# Substitutions in a nanobody against a DUF2493 domain protein

The target was a DUF2493 domain-containing protein from Eubacteriales.

Target sequence: MQKKRREKAVKLAIVGSRTMGEEFYELLEKNVPNGVTTILSGGAKGADSLARRVAQERKIPLEEILPNYKIFGKMAPIVRNREIVQKADLVLCLWDGASPGTRNVIALCMELNKPFQLLEPEL

Starting nanobody, numbered sequentially along the chain: EVQLLESGGGLVQAGDSLRLSCAASGRTFSSRIMGWFRQAPGKEREFVAAIFRREGSTYYADSVKGRFTISRDNAKNTVYLQMNSLKPEDTAIYYCAAIPRGQIINPSSPDGNLYWGQGTQVTVSS

Predicted starting complex, target first:
């Protein structure tokens, strides 16, 4: 018996290293849960490009949250990452083990008590 | 499995310092991310600090920035929390945590897929 459908918004952030090319698409895609109604991403290369492809293939609306360098200068990516984490219900982190932007997101999830999943492909 | 053992808690006065230790053990334990959370009476468990053990990057909650320092000794599988300029608001049970890969983590929840230590009490009197 299927559960009664509810129009509940479920926002999934997909973040990760700029080094994550198309070869990591299947790893990411298989970890995207059912019922996601919006994908959030940072609008950059790598993992953010994979997020665009997930959104396109699953026909889920994509919201890209871009850094505002005009207002925040060099802090813009950090401020943008906080906004992504705050808006998300779950954060998938596709991390190469090194990139500092993705480390910042992982730390923000802990600080903001936001559920997250860390995906570290073996190289 | 993974075991985390905290030590170094105690009763101190405002302005004092304490150093907490967390020794990690397990036959194949190698978590890359470790941290400290704390839980005051009647409150939810909250993030204090994290360290990415491989490269040593550190992150802090705003309430402890400039006063607390997380560090590591990878040879001993141990992380530390140096707590300076302690305030009564820092009174809590402090829990060491380690973050596994691949699972959905609910940070502050005891059942949230983090590895937790038993906790060590820190009490700061005015």
């Amino acid at each position: 018996m299927q559960k009664k459908r509810r129009e509940k918004a479920v926002k999934l952030a997909i973040v990760g290293s700029r080094t994550m090319g198309e070869e990591f698409y299947e790893l990411l895609e298989k970890n995207v849960p059912n019922g996601v109604t919006t994908i959030l991403s940072g609008g950059a290369k790598g993992a953010d490009s994979l997020a665009r492809r997930v959104a396109q293939e699953r026909k889920i609306p994509l919201e890209e949250i871009l850094p505002n360098y005009k207002i925040f200068g060099k802090m813009a990516p950090i401020v943008r990452n906080r906004e992504i984490v705050q808006k998300a219900d779950l954060v998938l982190c596709l991390w190469d083990g090194a990139s500092p932007g993705t480390r910042n997101v992982i730390a923000l999830c802990m600080e903001l008590n936001k559920p997250f999943q860390l995906l570290e492909p073996e190289l | 499995e993974v075991q985390l053992l905290e030590s170094g808690g105690g009763l101190v006065q405002a302005g004092d310092s304490l150093r907490l230790s967390c020794a990690a053990s397990g036959r194949t334990f190698s978590s890359r991310i470790m941290g400290w959370f704390r839980q005051a009476p009647g409150k939810e468990r909250e993030f204090v600090a994290a360290i990415f053990r491989r490269e040593g990057s550190t992150y802090y909650a705003d309430s402890v920035k400039g006063r607390f320092t997380i560090s590591r000794d990878n040879a001993k599988n141990t992380v530390y929390l140096q707590m300076n300029s302690l305030k009564p608001e820092d009174t809590a049970i402090y829990y060491c945590a380690a973050i596994p890969r691949g699972q959905i983590i609910n940070p502050s929840s005891p059942d949230g897929n983090l590895y937790w230590g038993q906790g060590t009490q820190v009490t700061v009197s005015s």

Binding was never measured; every structure and outcome below is a computed prediction.

## 1. R101Y + Q103R

By the model's reckoning, the R101Y + Q103R variant was a stronger binder than the starting design. In CDR3, R101 had packed against target E120; tyrosine kept that contact and added target L118, plausibly because a ring covers a leucine well. Binder position 103 only grazed the target with either side chain. The tyrosine was the likelier contributor, although it was not tested alone. This candidate became the baseline.

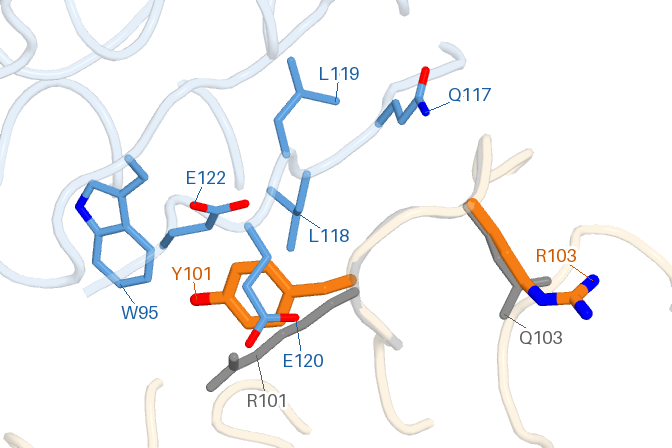
R101Y + Q103R near target L118, L119 and E120, with old side chains gray, new ones orange and target residues blue. In every panel, a dashed line is a polar contact in that particular model; the description keeps to bonds found in a majority of the models.

## 2. I99K + G102R

Once I99K + G102R was introduced, the predicted interaction was undermined. Binder K99 hydrogen-bonded to the backbone of target F116 but gave up the isoleucine's packing on M110. G102 had made backbone hydrogen bonds to target Q117 and L118, whereas arginine found no steady contact, and the nanobody shifted. Glycine may allow a close approach that arginine hinders. The baseline was retained.

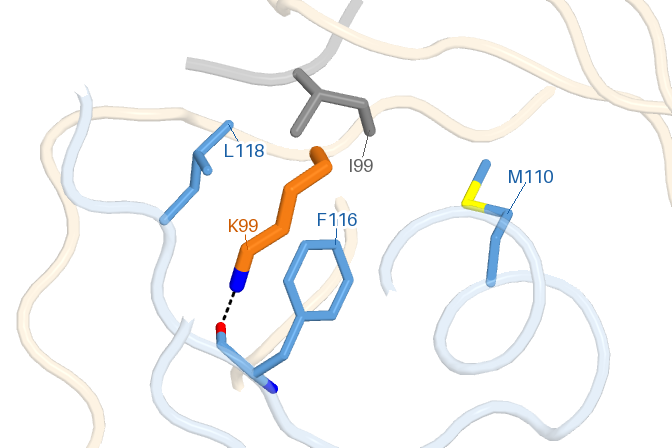
I99K beside target M110, F116 and L118.

## 3. S57I + I99V + N106R

The modelled interface after S57I + I99V + N106R was plausibly more stable. In CDR2, isoleucine 57 still packed on target R103 but lacked the serine's hydrogen bond. In CDR3, V99 kept target F116 and released M110, while R106 lay against target P115 as asparagine had. These contacts did not explain the gain. All three substitutions entered the baseline.

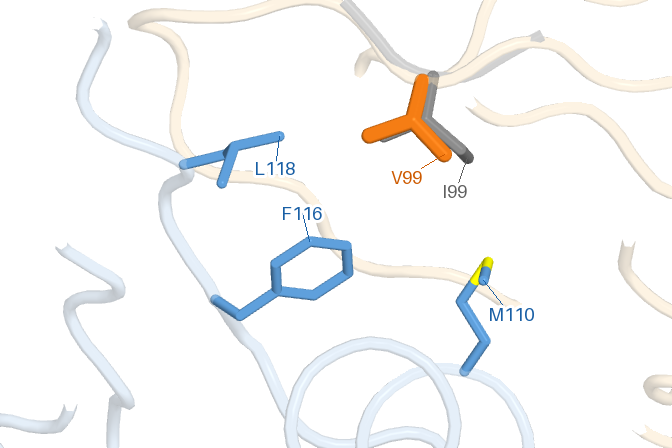
I99V beside target M110, F116 and L118.

## 4. P100W + R103W

The predicted consequence of P100W + R103W was greatly weakened binding. Both binder positions had only brushed the target. W100 made no steady contact, while W103 spread across target residues including P33, L90 and F116 and hydrogen-bonded to Q117. The added contact evidently did not suffice; losing the proline's rigidity may have unsettled CDR3. The baseline stood.

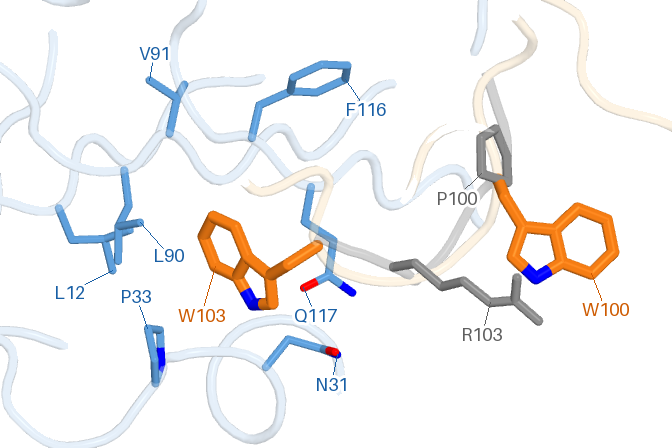
P100W + R103W near target P33, L90, F116 and Q117.

## 5. G102I + P107L + S108G

The G102I + P107L + S108G variant was predicted to bind much more weakly than the baseline. Binder P107 had nestled among target M110, N113, K114 and F116; in a shifted pose, leucine met P33 and L90 instead. I102 lost the backbone bonds to target Q117 and L118, and G108 lost the serine's bonds to N113. Several CDR3 anchors thus gave way together, and the candidate was discarded.

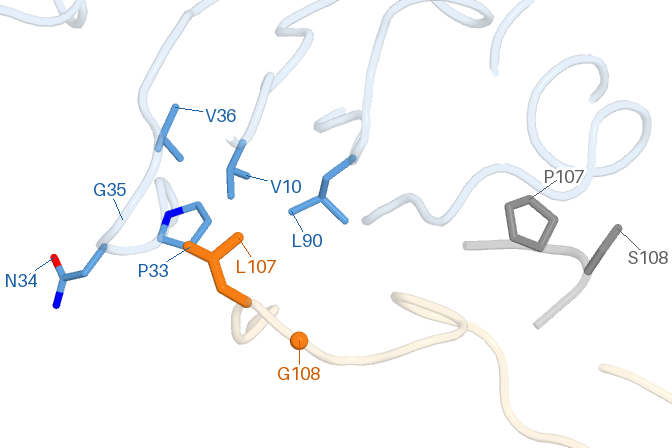
P107L + S108G near target P33, N34 and L90, with the old binder overlaid on the new pose.

## 6. F52W + V99Q

With F52W + V99Q in place, the computed interaction was severely undermined. In CDR2, tryptophan touched target W95, R103 and I106 just as phenylalanine had, and Q99 still met target F116. However, binder G102 lost its backbone bond to target L118. A larger ring, or a polar amide against F116, may have disturbed the fit. Neither substitution was kept.

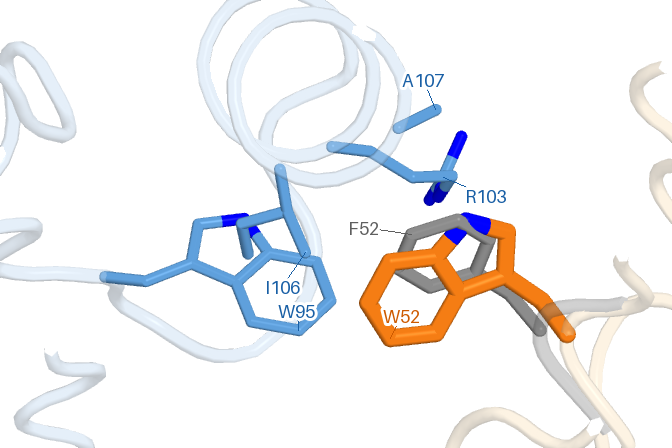
F52W among target W95, R103, I106 and A107.

## 7. F52Y + Y59F + R103K

After F52Y + Y59F + R103K, the modelled interface was plausibly less stable. Binder Y52 gained hydrogen bonds to the target backbone but lost I106. Y59, also in CDR2, had covered target R103, N104 and A107; phenylalanine reached only A107. Binder K103 remained peripheral. The new bonds apparently did not repay the lost helix packing, and the baseline was unchanged.

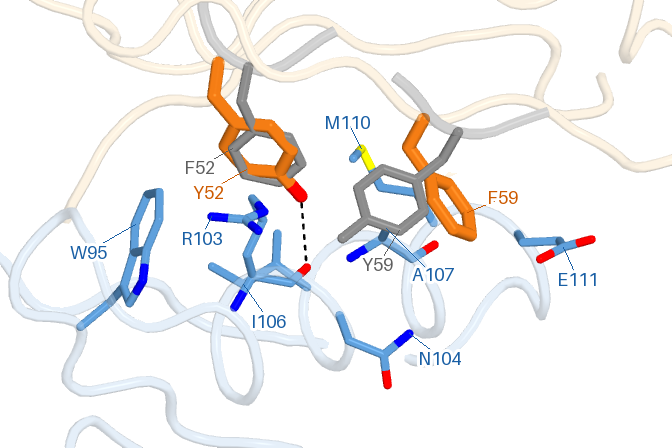
F52Y + Y59F beside target R103, N104, I106 and A107.

## 8. R103L + S108H

The expected consequence of R103L + S108H was roughly preserved binding. Leucine at binder position 103 stayed as marginal as arginine. H108 kept the backbone bond to target N113 and exchanged the serine's side-chain bond for bonds to the backbone of target M110 and E111, perhaps an even trade. The baseline was retained.

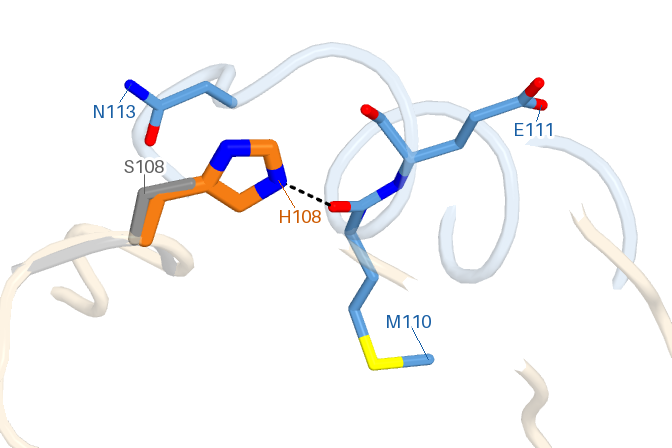
S108H beside target M110, E111 and N113.

## 9. R32P + Y101F

In the model, the R32P + Y101F variant was about as good a binder as the baseline. F101 packed on target L118, L119 and E120 as the baseline tyrosine did, suggesting that the hydroxyl was dispensable. In CDR1, proline gave up the arginine's packing on target W95 and G97 and its bond to the G97 backbone. Binder E55 also lost its salt bridge to target R103, without evident net cost. Neither substitution was carried forward.

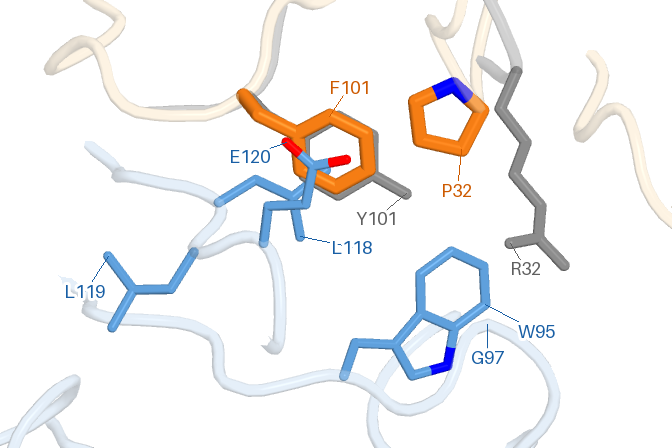
R32P + Y101F near target W95, G97, L118, L119 and E120.

## 10. Y59N + Y101V + S108P

Once Y59N + Y101V + S108P was made, the predicted interaction was sharply undermined. Binder N59 retained only target A107, and V101 no longer reached target L119. Proline, which has neither a backbone NH nor a hydroxyl, touched target N113 without hydrogen-bonding to it. Any of these losses could have contributed, and the baseline stood.

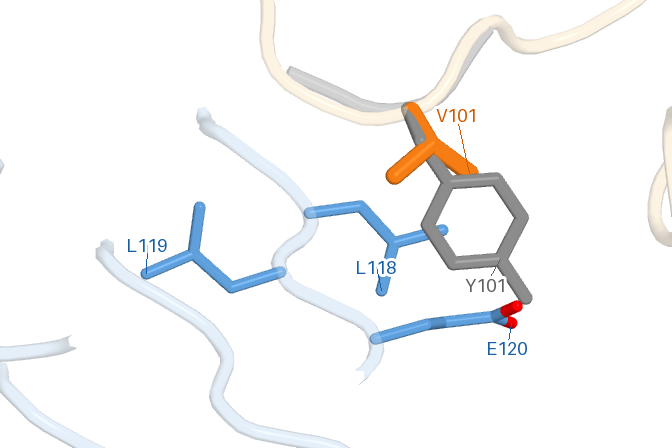
Y101V beside target L118, L119 and E120.

## 11. R32S + E55D + P107Y

The computed interface after R32S + E55D + P107Y was plausibly far less stable. Binder D55 kept the salt bridge to target R103, but S32 made no steady contact. Y107 left the proline's site and merely skimmed target Q117; the pose shifted and binder G102 lost its backbone bonds. Tyrosine probably suited the compact site poorly. The candidate was set aside.

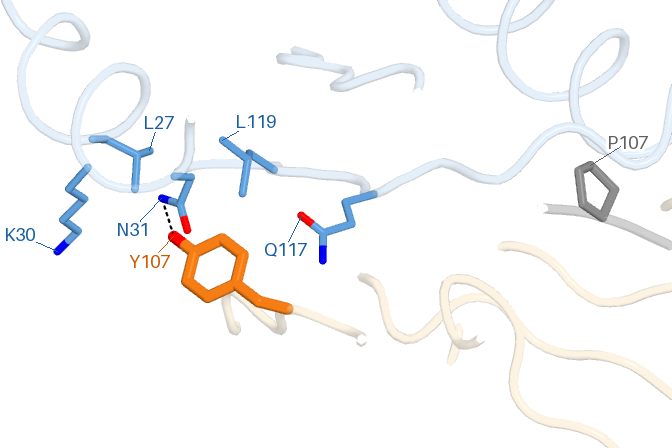
P107Y near target N31, Q117 and L119, with the old binder overlaid on the new pose.

## 12. F52V + S108L

The modelled consequence of F52V + S108L was much weaker binding. The shorter V52 kept target W95 and R103 but missed I106. L108 held the backbone bond to target N113 but, unlike serine or histidine, could offer no side-chain hydrogen bond. Its neighbor P107 also lost target K114. Either substitution may have loosened the fit, and neither was adopted.

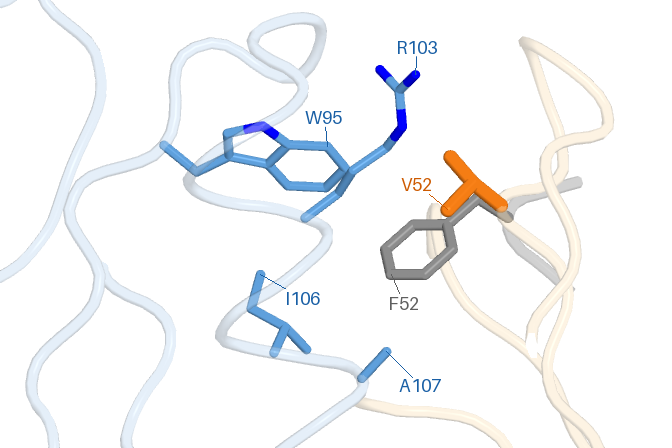
F52V among target W95, R103, I106 and A107.

## 13. A50Y + Y101P + I104V

By the model's estimate, the A50Y + Y101P + I104V variant was a far weaker binder than the baseline. In CDR2, Y50 packed on target A107 and M110 and bonded to the helix backbone, where alanine had scarcely made contact. In CDR3, however, P101 only grazed target L118, and V104 kept target Q117 but lost L90. The thinner CDR3 packing plausibly outweighed any gain, and the baseline remained.

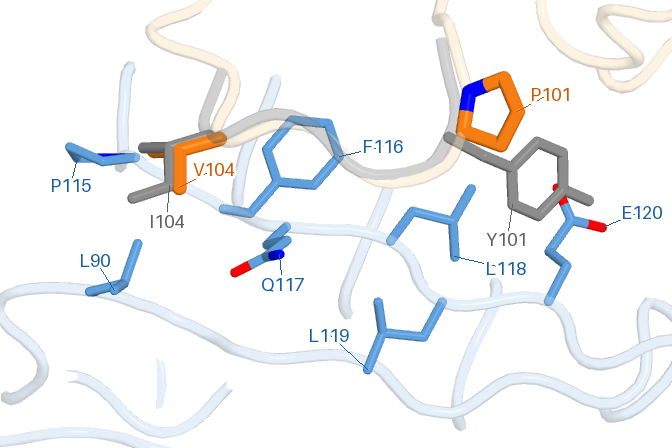
Y101P + I104V near target L90, Q117, L118 and E120.

## 14. I33L + F52L + Y59R

Introducing I33L + F52L + Y59R undermined the predicted interaction. The nanobody shifted: CDR1 residue 33 moved from target I106 to M110, L52 left the phenylalanine's site for M110 and F116, and R59 bonded to the backbone of target M110 and E111. Framework residue F47 lost its packing on that pair. The aromatic CDR2 residues may have helped set the original position. The baseline was kept.

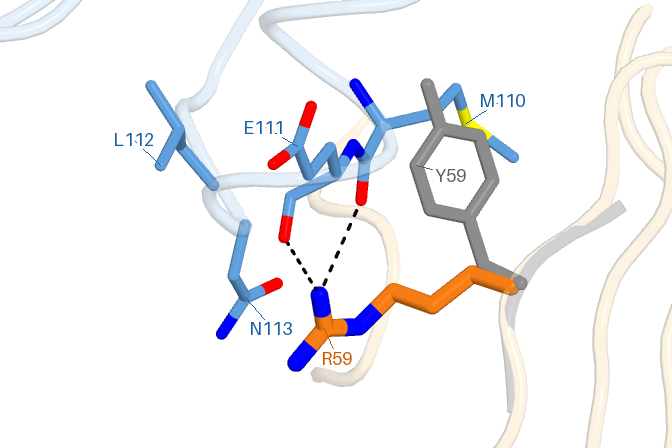
Y59R near target M110, E111 and N113, with the old binder overlaid on the new pose.

## 15. I57E + P107L

Following I57E + P107L, the modelled interface was plausibly much less stable. Binder E57 packed on target R103 as isoleucine had, but formed no salt bridge. L107 kept target M110 and N113 while losing K114 and F116, and the adjacent S108 lost its side-chain bond to N113. Proline likely both filled this site and shaped the loop. The candidate was discarded.

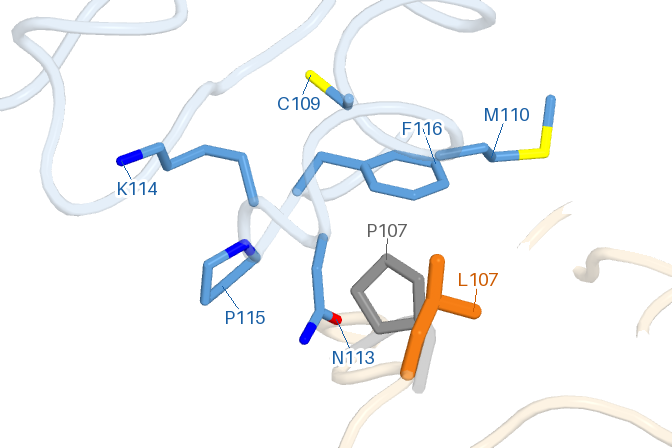
P107L among target M110, N113, K114 and F116.

## 16. A50W + I57D + G102W

The computed consequence of A50W + I57D + G102W was greatly weakened binding. Binder W50 packed on target M110, D57 formed a salt bridge with target R103, and W102 kept the glycine's backbone bonds while adding target L27, L119 and E120. Yet binder E55 lost its own salt bridge, and Y59 lost target R103 and N104. Crowding in CDR2 was a possible cause, though the contacts did not fully explain so large a decline. The baseline stood.

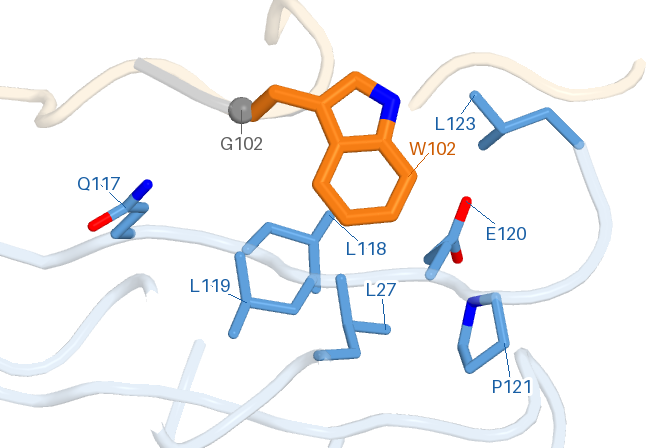
G102W near target L27, Q117, L118, L119 and E120.

## 17. Y59D + Y101Q + I105K

The Y59D + Y101Q + I105K variant was predicted to be a much weaker binder than the baseline. Without their rings, binder D59 and Q101 only brushed target A107 and L118, respectively. I105 had packed on target F116 and paired with its backbone; lysine did neither, and the pose shifted. Polar side chains seemed poor replacements on these largely nonpolar surfaces, and none was kept.

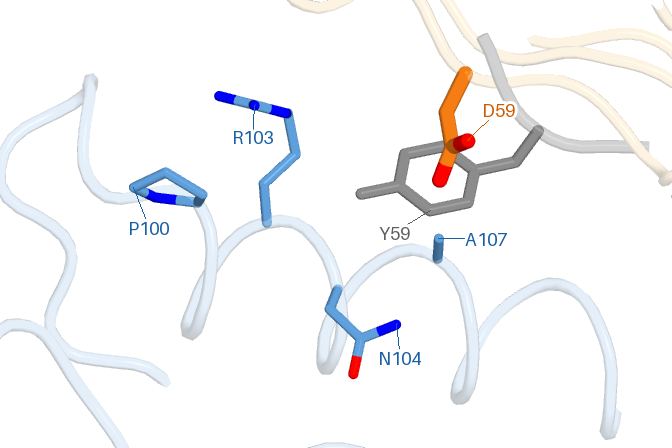
Y59D near target R103, N104 and A107.

## What the predictions favor

The best design was candidate 3, carrying S57I + I99V + R101Y + Q103R + N106R. It was predicted to bind far better than the starting nanobody, with a confidently modelled interface.

Final sequence: EVQLLESGGGLVQAGDSLRLSCAASGRTFSSRIMGWFRQAPGKEREFVAAIFRREGITYYADSVKGRFTISRDNAKNTVYLQMNSLKPEDTAIYYCAAVPYGRIIRPSSPDGNLYWGQGTQVTVSS

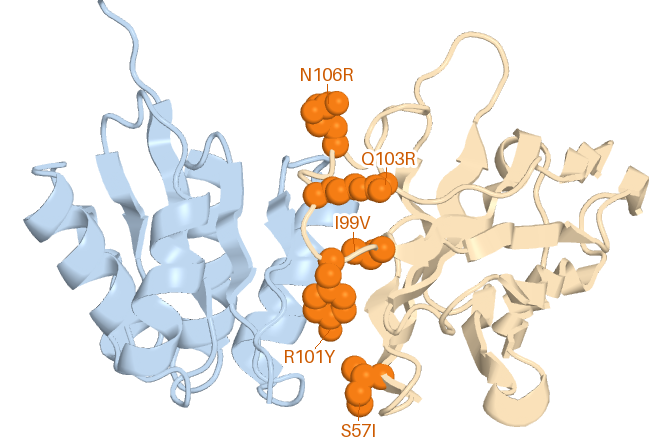
The final complex, with the target pale blue, the binder pale orange and side chains that differ from the start as orange spheres.

Every candidate combined substitutions, so preferences at single positions remain inferences. Along the target strand at F116 to L118, the predictions favored backbone hydrogen bonds from binder G102 and I105, with nonpolar packing from V99, I104 and I105. They favored tyrosine or phenylalanine at binder 101 to cover target L118 to E120, proline at 107 between target M110 and F116, and a hydrogen-bonding serine or histidine at 108 beside target N113.

On the target helix, the favored arrangement placed binder F52 against W95, R103 and I106, Y59 across R103, N104 and A107, I57 on R103, and F47 on M110 and E111. Binder R32 and the E55 salt bridge appeared less essential, and binder position 103 tolerated leucine as well as arginine.

The predictions argued against replacing binder G102 or P107, shrinking the aromatic side chains at 52, 59 and 101, or putting polar residues at 99 and 105 against target F116. Added bulk, including every tryptophan tried, gave no reliable benefit even where it enlarged the contact.